Designing a nanobody against a bacterial DUF2480 family protein

The target is a bacterial DUF2480 family protein: MKTIFLDDFLINGILKEKAFNEKVNKLNWDEFIDKRVLIKGCTNVPVPTWAYLIITARLSQKAKRIYFGEIKRPIEIYNREKSND

The starting nanobody, numbered sequentially along its chain: QVQLVESGGGLVQAGGSLRLSCAASGSDFTFRFMGWYRQAPGKQREVVATSMINFKIEYADSVKGRFTISRDNDKNTVDLQMNNLKPEDTADYYCRAYNYDEDSNIISYWGQGTQVTVSS

Backbone model:
């Protein structure tokens, strides 16, 4: 399972919307095609709702399944087979 | 104890090539980020090339098409192949690697640097 760490998007310890969108475009999106992908939030910084919404919307175009939470306890939030391709 | 050691710097004629190598020791894990930076005299340190897990490889505009970063996660090494070198590429080149600690704080490591001098 692939993991996207939202900590990788921090700038000076915070998530800035403009910079976040720019960095999302720099993800190698082809690596996520038909994969199970976990979105792991930041450990020391609250993640704004818009960050989760943006990354999930982009992943749903590529990933087969999307999970939220921790590596040990992932919560499935999207399954392409149940969502009618 | 993580240590980064750069090698491969030196003096080269313009139009020539060099290959820089950076080896990490003292680590059992794959770094999330490995990359090359450079600093010319009197200038700020700038990013040259980056390799980050899940992200596209990125290059500074001034080196695109001439430099190639490559990474071996099994050996914890990152290389920079520098072709068609120009006098403006003269700088100290630094390897950087980072990961996150148990509290998700970034822990960065820097090498000591390797000097590249490109003569015209």
């Amino acid at each position: 399972m692939k993991t996207i760490f939202l900590d990788d998007f921090l700038i000076n310890g915070i998530l800035k919307e403009k910079a976040f969108n720019e960095k999302v475009n720099k993800l190698n999106w082809d690596e996520f095609i038909d994969k199970r992908v976990l979105i792991k939030g930041c450990t020391n910084v609250p993640v704004p709702t818009w960050a989760y919404l943006i990354i999930t919307a982009r992943l749903s175009q590529k990933a087969k399944r999307i999970y939220f939470g921790e590596i040990k306890r992932p919560i499935e939030i999207y399954n392409r087979e149940k969502s009618n391709d | 104890q993580v240590q980064l050691v750069e090698s491969g710097g030196g003096l080269v004629q313009a139009g020539g090539s060099l290959r820089l190598s950076c080896a990490a020791s003292g680590s059992d894990f794959t770094f999330r980020f490995m990359g090359w930076y450079r600093q010319a005299p009197g200038k700020q340190r700038e990013v040259v090339a980056t390799s980050m897990i899940n992200f596209k490889i990125e290059y500074a505009d001034s080196v695109k098409g001439r430099f190639t970063i490559s990474r071996d996660n099994d050996k914890n090494t990152v290389d920079l192949q520098m072709n068609n070198l120009k006098p403006e590429d003269t700088a100290d080149y630094y390897c950087r690697a980072y990961n996150y600690d148990e509290d998700s704080n970034i822990i960065s490591y820097w090498g000591q640097g390797t000097q590249v001098t490109v003569s015209s």

Every structure and outcome here comes from computation, not from measurement.

1. The first variant is N54→D + F55→L, in the nanobody's CDR2. N54 hydrogen-bonds to the backbone of target T3 and N28 and touches F32, while F55 nestles among target D8, F9, K23, K26 and L27. The predicted verdict is a badly impaired binder. No reliable binding arrangement emerges, so either the new charge or the lost ring could be responsible.

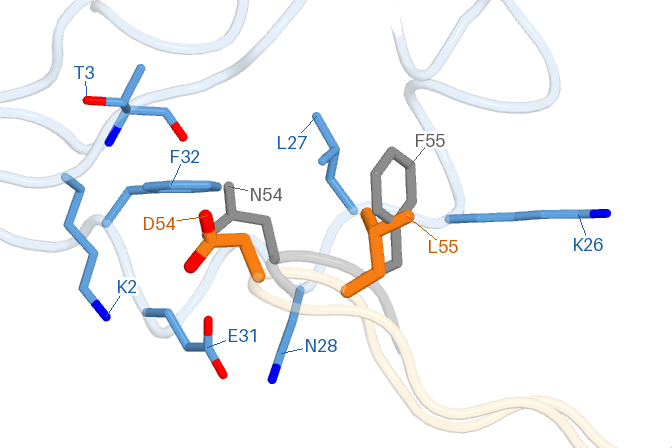
N54→D + F55→L overlaid on the earlier pose near target T3, K26, L27 and N28, with old side chains gray, new ones orange and target residues blue. In every panel, a dashed line is a polar contact in that particular model; the description keeps to bonds found in a majority of the models.

2. N54→G + E58→D removes the side chain reaching target T3 and F32 and shortens the CDR2 acid paired with target K26. Predicted binding outperforms the starting design, making this the current lead. G54 keeps the backbone bond to target N28, D58 keeps the salt bridge, and the binder's Y98 and Y100 gain contacts with target D8 and F5, respectively. The side chain at 54 seems dispensable, though neither substitution can claim the gain alone.

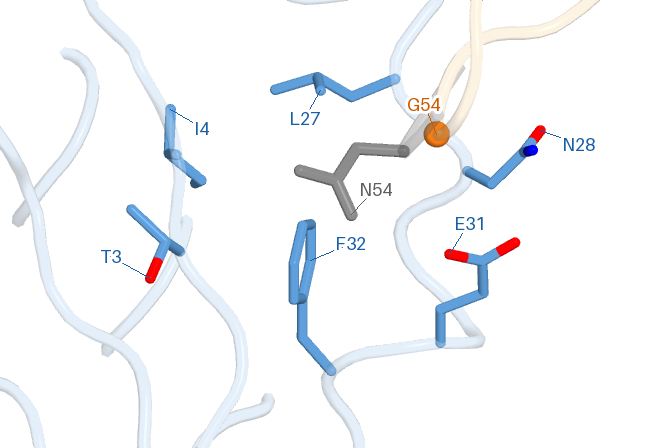
N54→G beside target T3, N28 and F32.

3. Next comes M52→I + I106→R. M52 in CDR2 rests against target D8, and I106 in CDR3 against target D7. With these introduced, the modelled complex is tighter, and both carry forward. I52 only grazes the target, but R106 hydrogen-bonds to the backbone of target D7, and the binder's D103 gains a salt bridge to target K72. Better polar pairing along CDR3 may explain the gain.

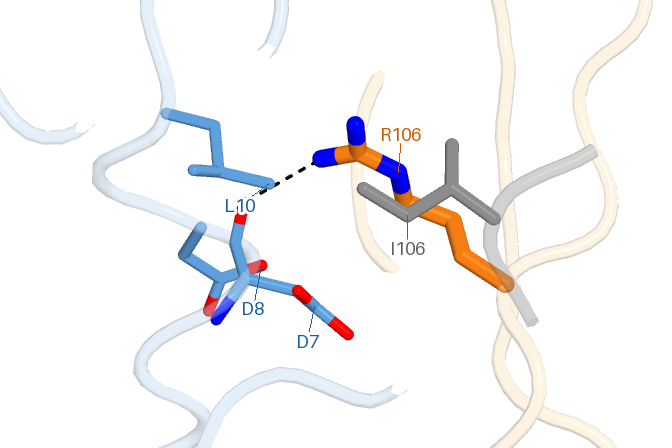
I106→R beside target D7, D8 and L10.

4. R32→L + Y100→E changes two neighbors of target F5 and D8. R32 in CDR1 forms a salt bridge with D8, while Y100 in CDR3 hydrogen-bonds to it and also touches target D7. Checked in silico, this looks like a major downgrade, with no dependable pose. Removing a positive charge and adding a negative one beside two aspartates is probably a poor match.

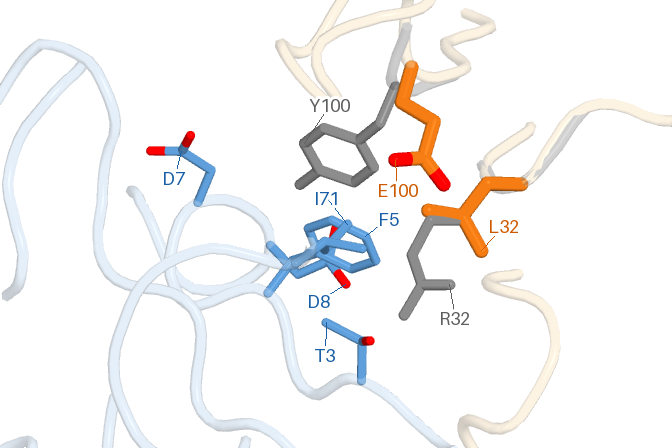
R32→L + Y100→E overlaid on the earlier pose near target F5, D7 and D8.

5. R32→N + K56→H replaces the arginine paired with target D8 and a CDR2 lysine that lies against target K26, bonded backbone to backbone. The change sharply decreases predicted affinity. H56 preserves those contacts and adds target N28, whereas N32 offers D8 only a neutral hydrogen bond and misses target F5. Arginine's charge and reach are the likelier loss.

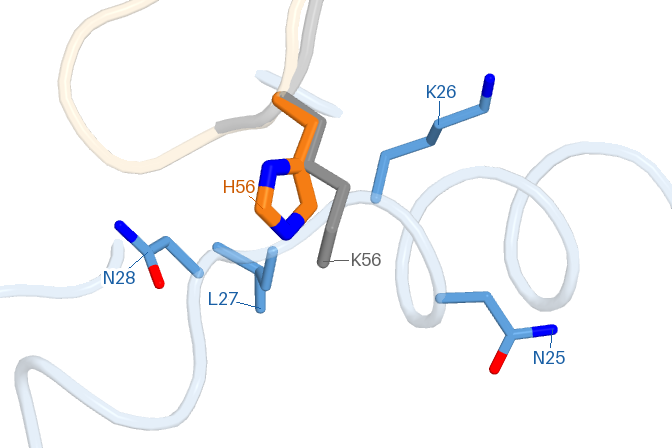
K56→H beside target K26 and N28.

6. R32→W + F55→H puts different rings in place of the salt bridge to target D8 and the phenylalanine beside target F9 and L27. The computed verdict is a severely impaired binder, and its placement is uncertain. Tryptophan cannot supply the charge and histidine is more polar than phenylalanine, so both may contribute.

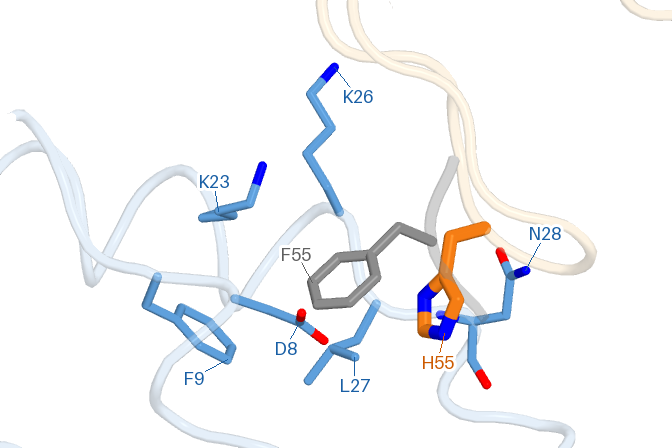
F55→H overlaid on the earlier pose near target F9, K23, K26 and L27.

7. G54→S + F55→Q alters the glycine bonded to target N28 and the neighboring ring in the target's F9/L27 pocket. Predicted binding falls far short of the current lead. S54 adds a hydrogen bond to target E31 and Q55 makes one to D8, but Q55 loses target F9, K23 and K26. The binder's K64 also approaches the like-charged K26. New hydrogen bonds apparently cannot replace the ring's broad contact.

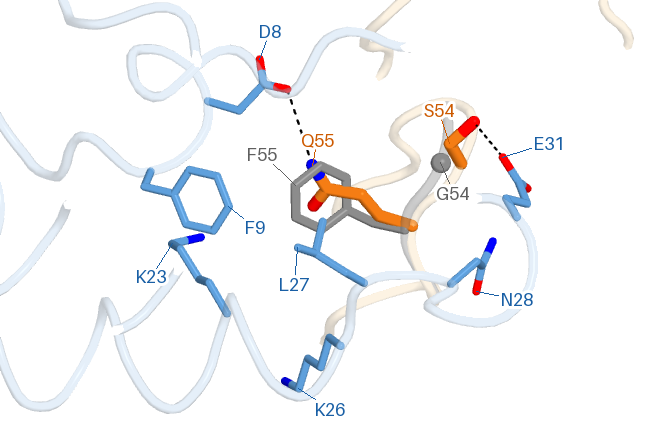
G54→S + F55→Q near target D8, L27, N28 and E31.

8. I52→L + F55→L puts leucine at a position brushing target D8 and K23, and in that same pocket. The modelled complex is much weaker. L52 settles against D8, but L55 retains only target K23 and L27. Hydrophobicity alone seems insufficient at 55, where a broad, flat ring covers more surface.

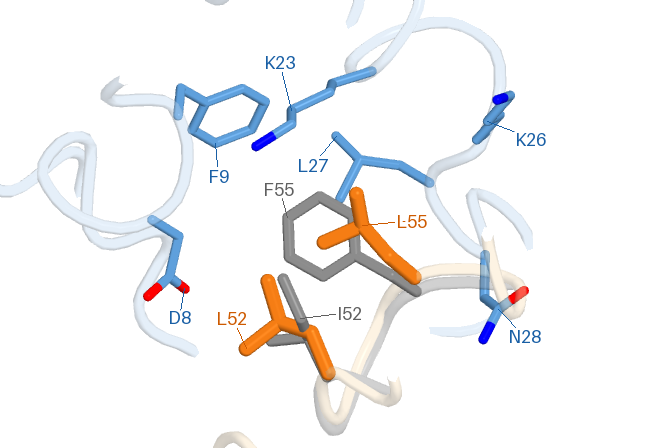
I52→L + F55→L near target D8, F9, K23 and L27.

9. I57→T + N105→H changes a CDR2 residue skimming target K26 and a CDR3 residue skimming target T43. In silico it looks like a wash, and the current lead stays. T57 remains marginal, while H105 sits more fully against T43. These peripheral positions appear to have some latitude.

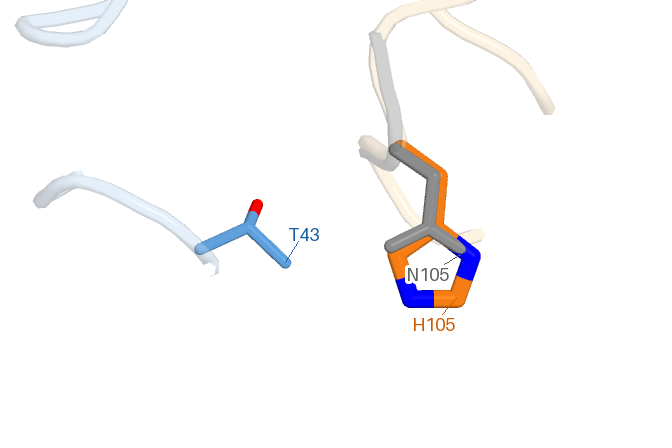
N105→H beside target T43.

10. R32→Q + S104→T swaps the partner of target F5 and D8, along with a CDR3 serine that touches target K40 and bonds through its backbone to T43. Predicted affinity drops steeply. Q32 keeps just a hydrogen bond to D8, T104 shifts to target F5 and I71, and the binder's D103 loses target K72. A neutral amide again seems a poor substitute for arginine, although threonine's branch may also disturb the loop.

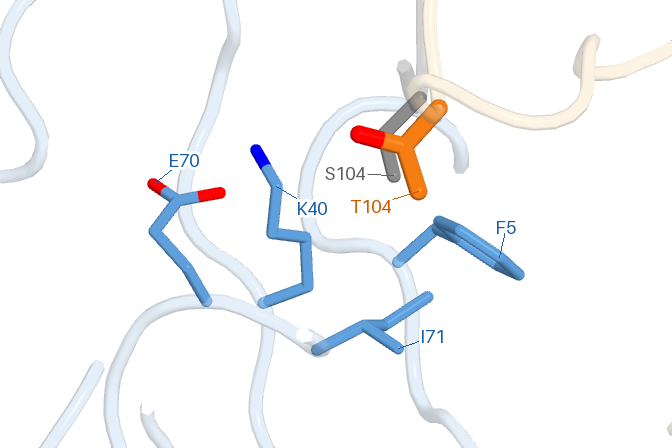
S104→T among target F5, K40, E70 and I71.

11. I52→W + K56→E enlarges a side chain just reaching target D8 and K23 and reverses the charge beside target K26. The predicted verdict is a greatly impaired binder. W52 presses against D8 and K23, while E56 keeps the lysine's contacts without forming a salt bridge. Crowding is possible, but the contacts do not explain the loss.

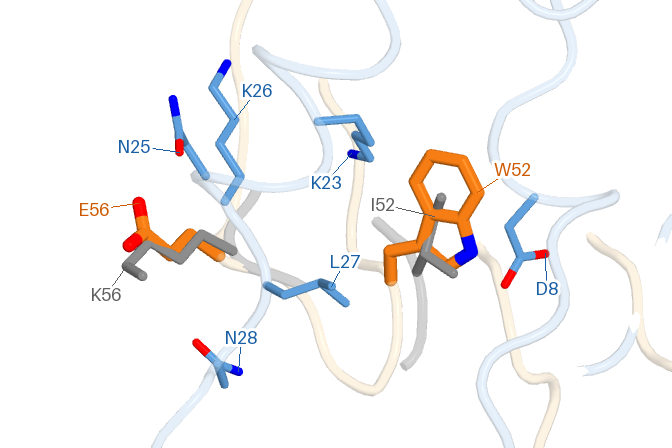
I52→W + K56→E near target D8, K23 and K26.

12. R32→G + Y98→N removes the salt bridge to target D8 and shortens a CDR3 tyrosine that hydrogen-bonds to the same aspartate. Computed binding badly underperforms the current lead, and no convincing pose is found. Withdrawing both partners probably leaves D8 poorly anchored.

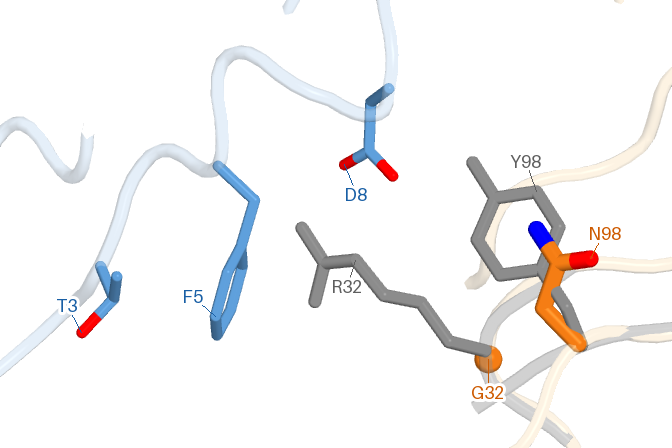
R32→G + Y98→N overlaid on the earlier pose near target F5 and D8.

13. F55→Y + D58→M adds a hydroxyl to the ring in the target's F9/L27 pocket and replaces the acid paired with target K26. The modelled complex is about as tight as before, so the lead is unchanged. Y55 keeps the ring's contacts and hydrogen-bonds to target D8, while M58 lies against target K23 and K26. With the ring preserved, the salt bridge seems negotiable, though a gain and a loss could be cancelling.

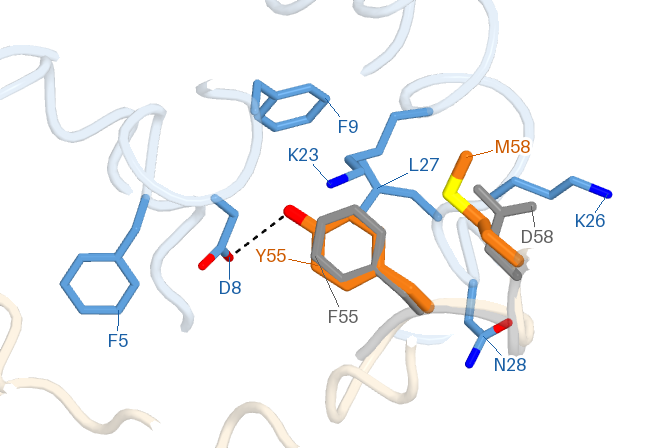
F55→Y + D58→M near target D8, F9, K23, K26 and L27.

14. Y98→M + N105→P changes the tyrosine bonded to target D8 and the asparagine lightly touching target T43. The calculation suggests a large downgrade. Neither new residue holds a steady contact, the binder's D103 loses target K72, and its E102 nears the like-charged target E70. The missing hydroxyl and proline's backbone constraint are both plausible causes.

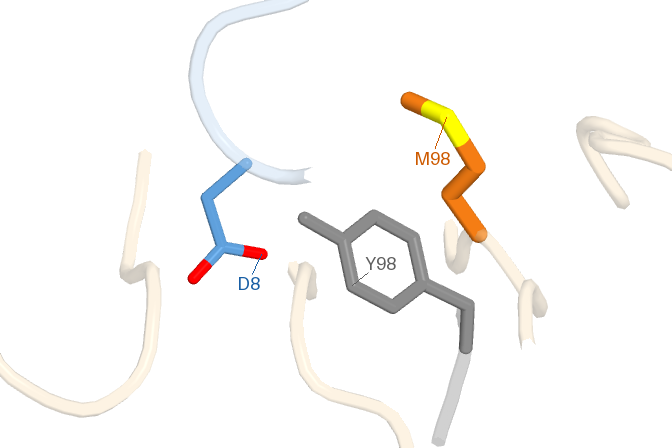
Y98→M near target D8.

15. G54→N + I57→L restores the original asparagine at the backbone link to target N28 and alters the residue grazing target K26. Predicted affinity is essentially unaltered, and neither is kept. N54 reaches target E31 and F32, L57 loses contact, and the D103 bridge to target K72 disappears. Glycine therefore seems optional at 54.

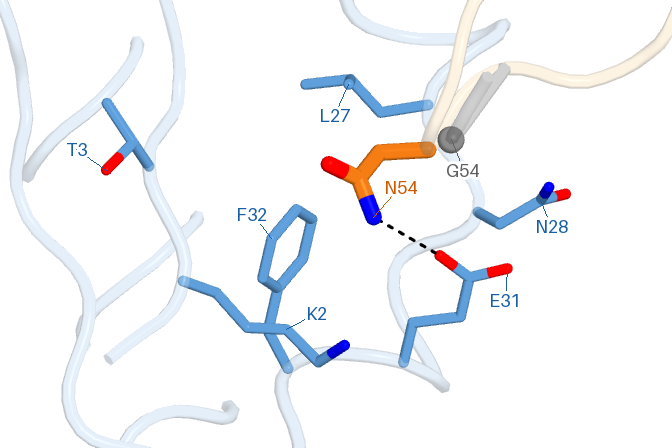
G54→N beside target N28, E31 and F32.

16. Y98→Q + E102→G replaces the tyrosine bonded to target D8 and a CDR3 glutamate with no stable target contact. The computed verdict is a heavily impaired binder. Q98 makes no lasting contact, and the binder's Y100 and D103 lose target F5 and K72, respectively. Glutamine probably lacks tyrosine's reach, though glycine may also loosen the loop.

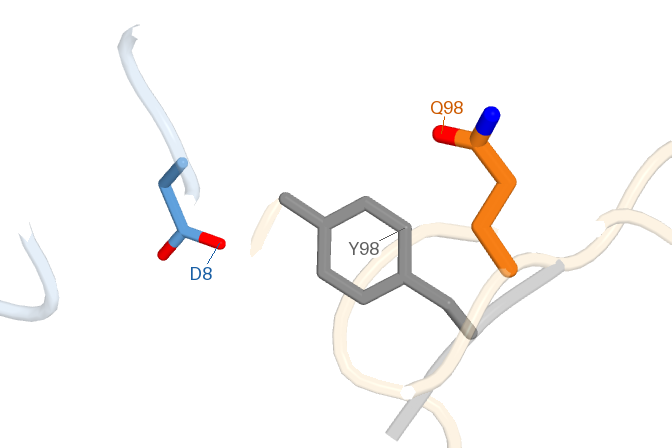
Y98→Q near target D8.

17. I52→K + Y100→L changes the light contact with target D8 and K23 and the tyrosine spanning target F5, D7 and D8. Predicted binding trails the current lead by a wide margin. The pose shifts, L100 touches only D7, and the binder's Y98 loses its bond to D8. K52 reaches D8's backbone but sits near the positive K23. Both repulsion and the loss of tyrosine's ring and hydroxyl may matter.

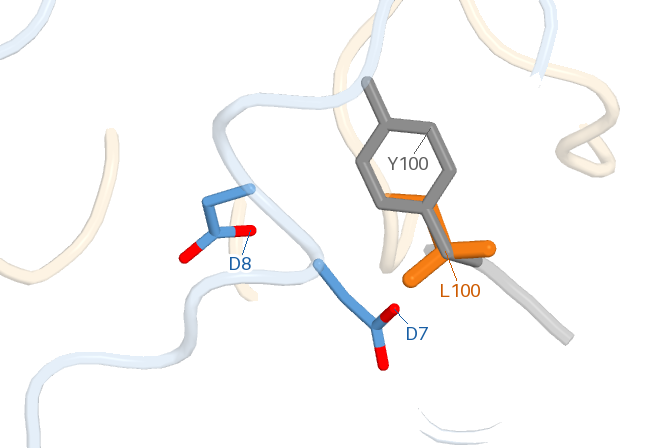
Y100→L near target D7 and D8, with the old binder overlaid on the new pose.

18. F29→S + S104→G trims a CDR1 residue with no steady target contact and the serine against target K40 and T43. The modelled complex is tighter, and this becomes the current lead. S29 makes no steady contact either, G104 skims target F5, K40, T43 and I71, and the binder's N105 gains a hydrogen bond to T43. Glycine may let the loop settle, but an indirect effect of S29 cannot be excluded.

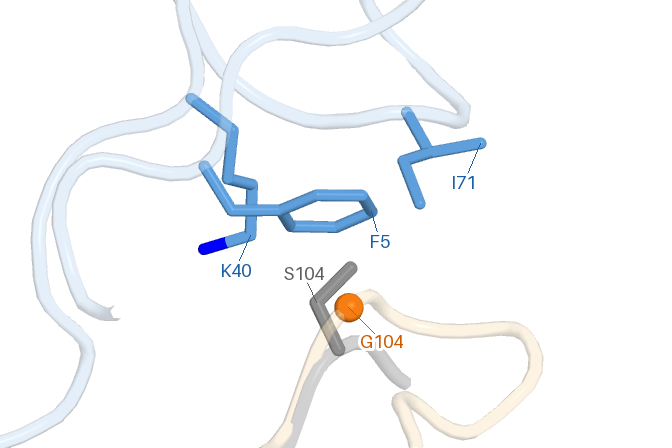
S104→G among target F5, K40 and I71.

19. Y100→W + G104→N enlarges both the tyrosine bonded to target D8 and the glycine skimming target K40 and T43. In silico this is a steep downgrade. W100 keeps target F5 and D7 but loses D8. N104 bonds to target T43 and E70, yet the binder's D103, N105 and R106 lose their polar links. The added bulk probably unsettles CDR3.

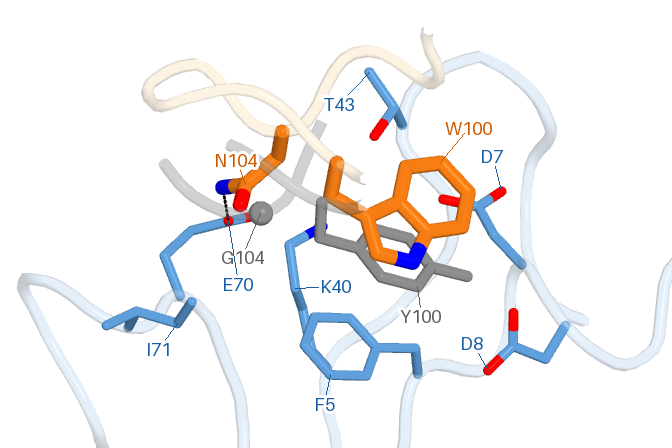
Y100→W + G104→N near target F5, D7, D8, T43 and E70.

The best design is variant 18, carrying F29→S + M52→I + N54→G + E58→D + S104→G + I106→R. It is predicted to bind far better than the start, with a confidently modelled interface: QVQLVESGGGLVQAGGSLRLSCAASGSDSTFRFMGWYRQAPGKQREVVATSIIGFKIDYADSVKGRFTISRDNDKNTVDLQMNNLKPEDTADYYCRAYNYDEDGNRISYWGQGTQVTVSS

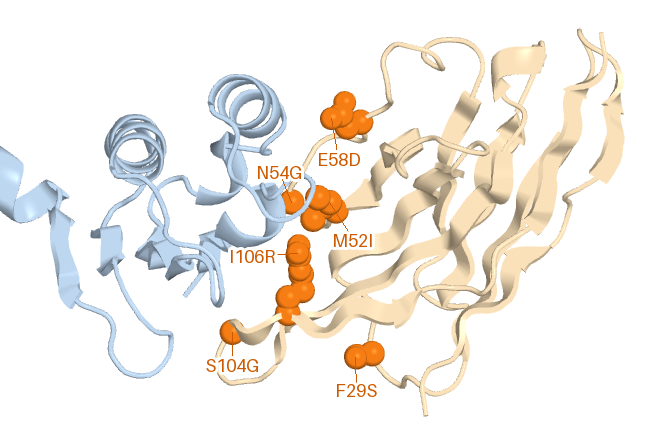
The final complex, with the target pale blue, the binder pale orange and side chains that differ from the start as orange spheres.

The predictions favor a binder that surrounds target D8, using arginine at 32 for charge and reach and tyrosines at 98 and 100 for hydrogen bonds. They also favor phenylalanine, or perhaps tyrosine, at 55 against target F9, K23, K26 and L27, flanked by backbone bonds from 54 and 56 to target N28 and K26. In CDR3, the preferred combination is a small residue at 104, with D103, N105 and R106 reaching target K72, T43 and D7, respectively. Binder positions 54, 57 and 58 look more forgiving.

Substitutions were always paired, so individual effects remain inferences. On that basis, the predictions argue against neutralizing 32, replacing either tyrosine, putting an aliphatic or strongly polar residue at 55, or adding bulk or charge at 52. Extra contacts elsewhere do not make up for weakening the modelled hold on target D8 or the aromatic pocket contact.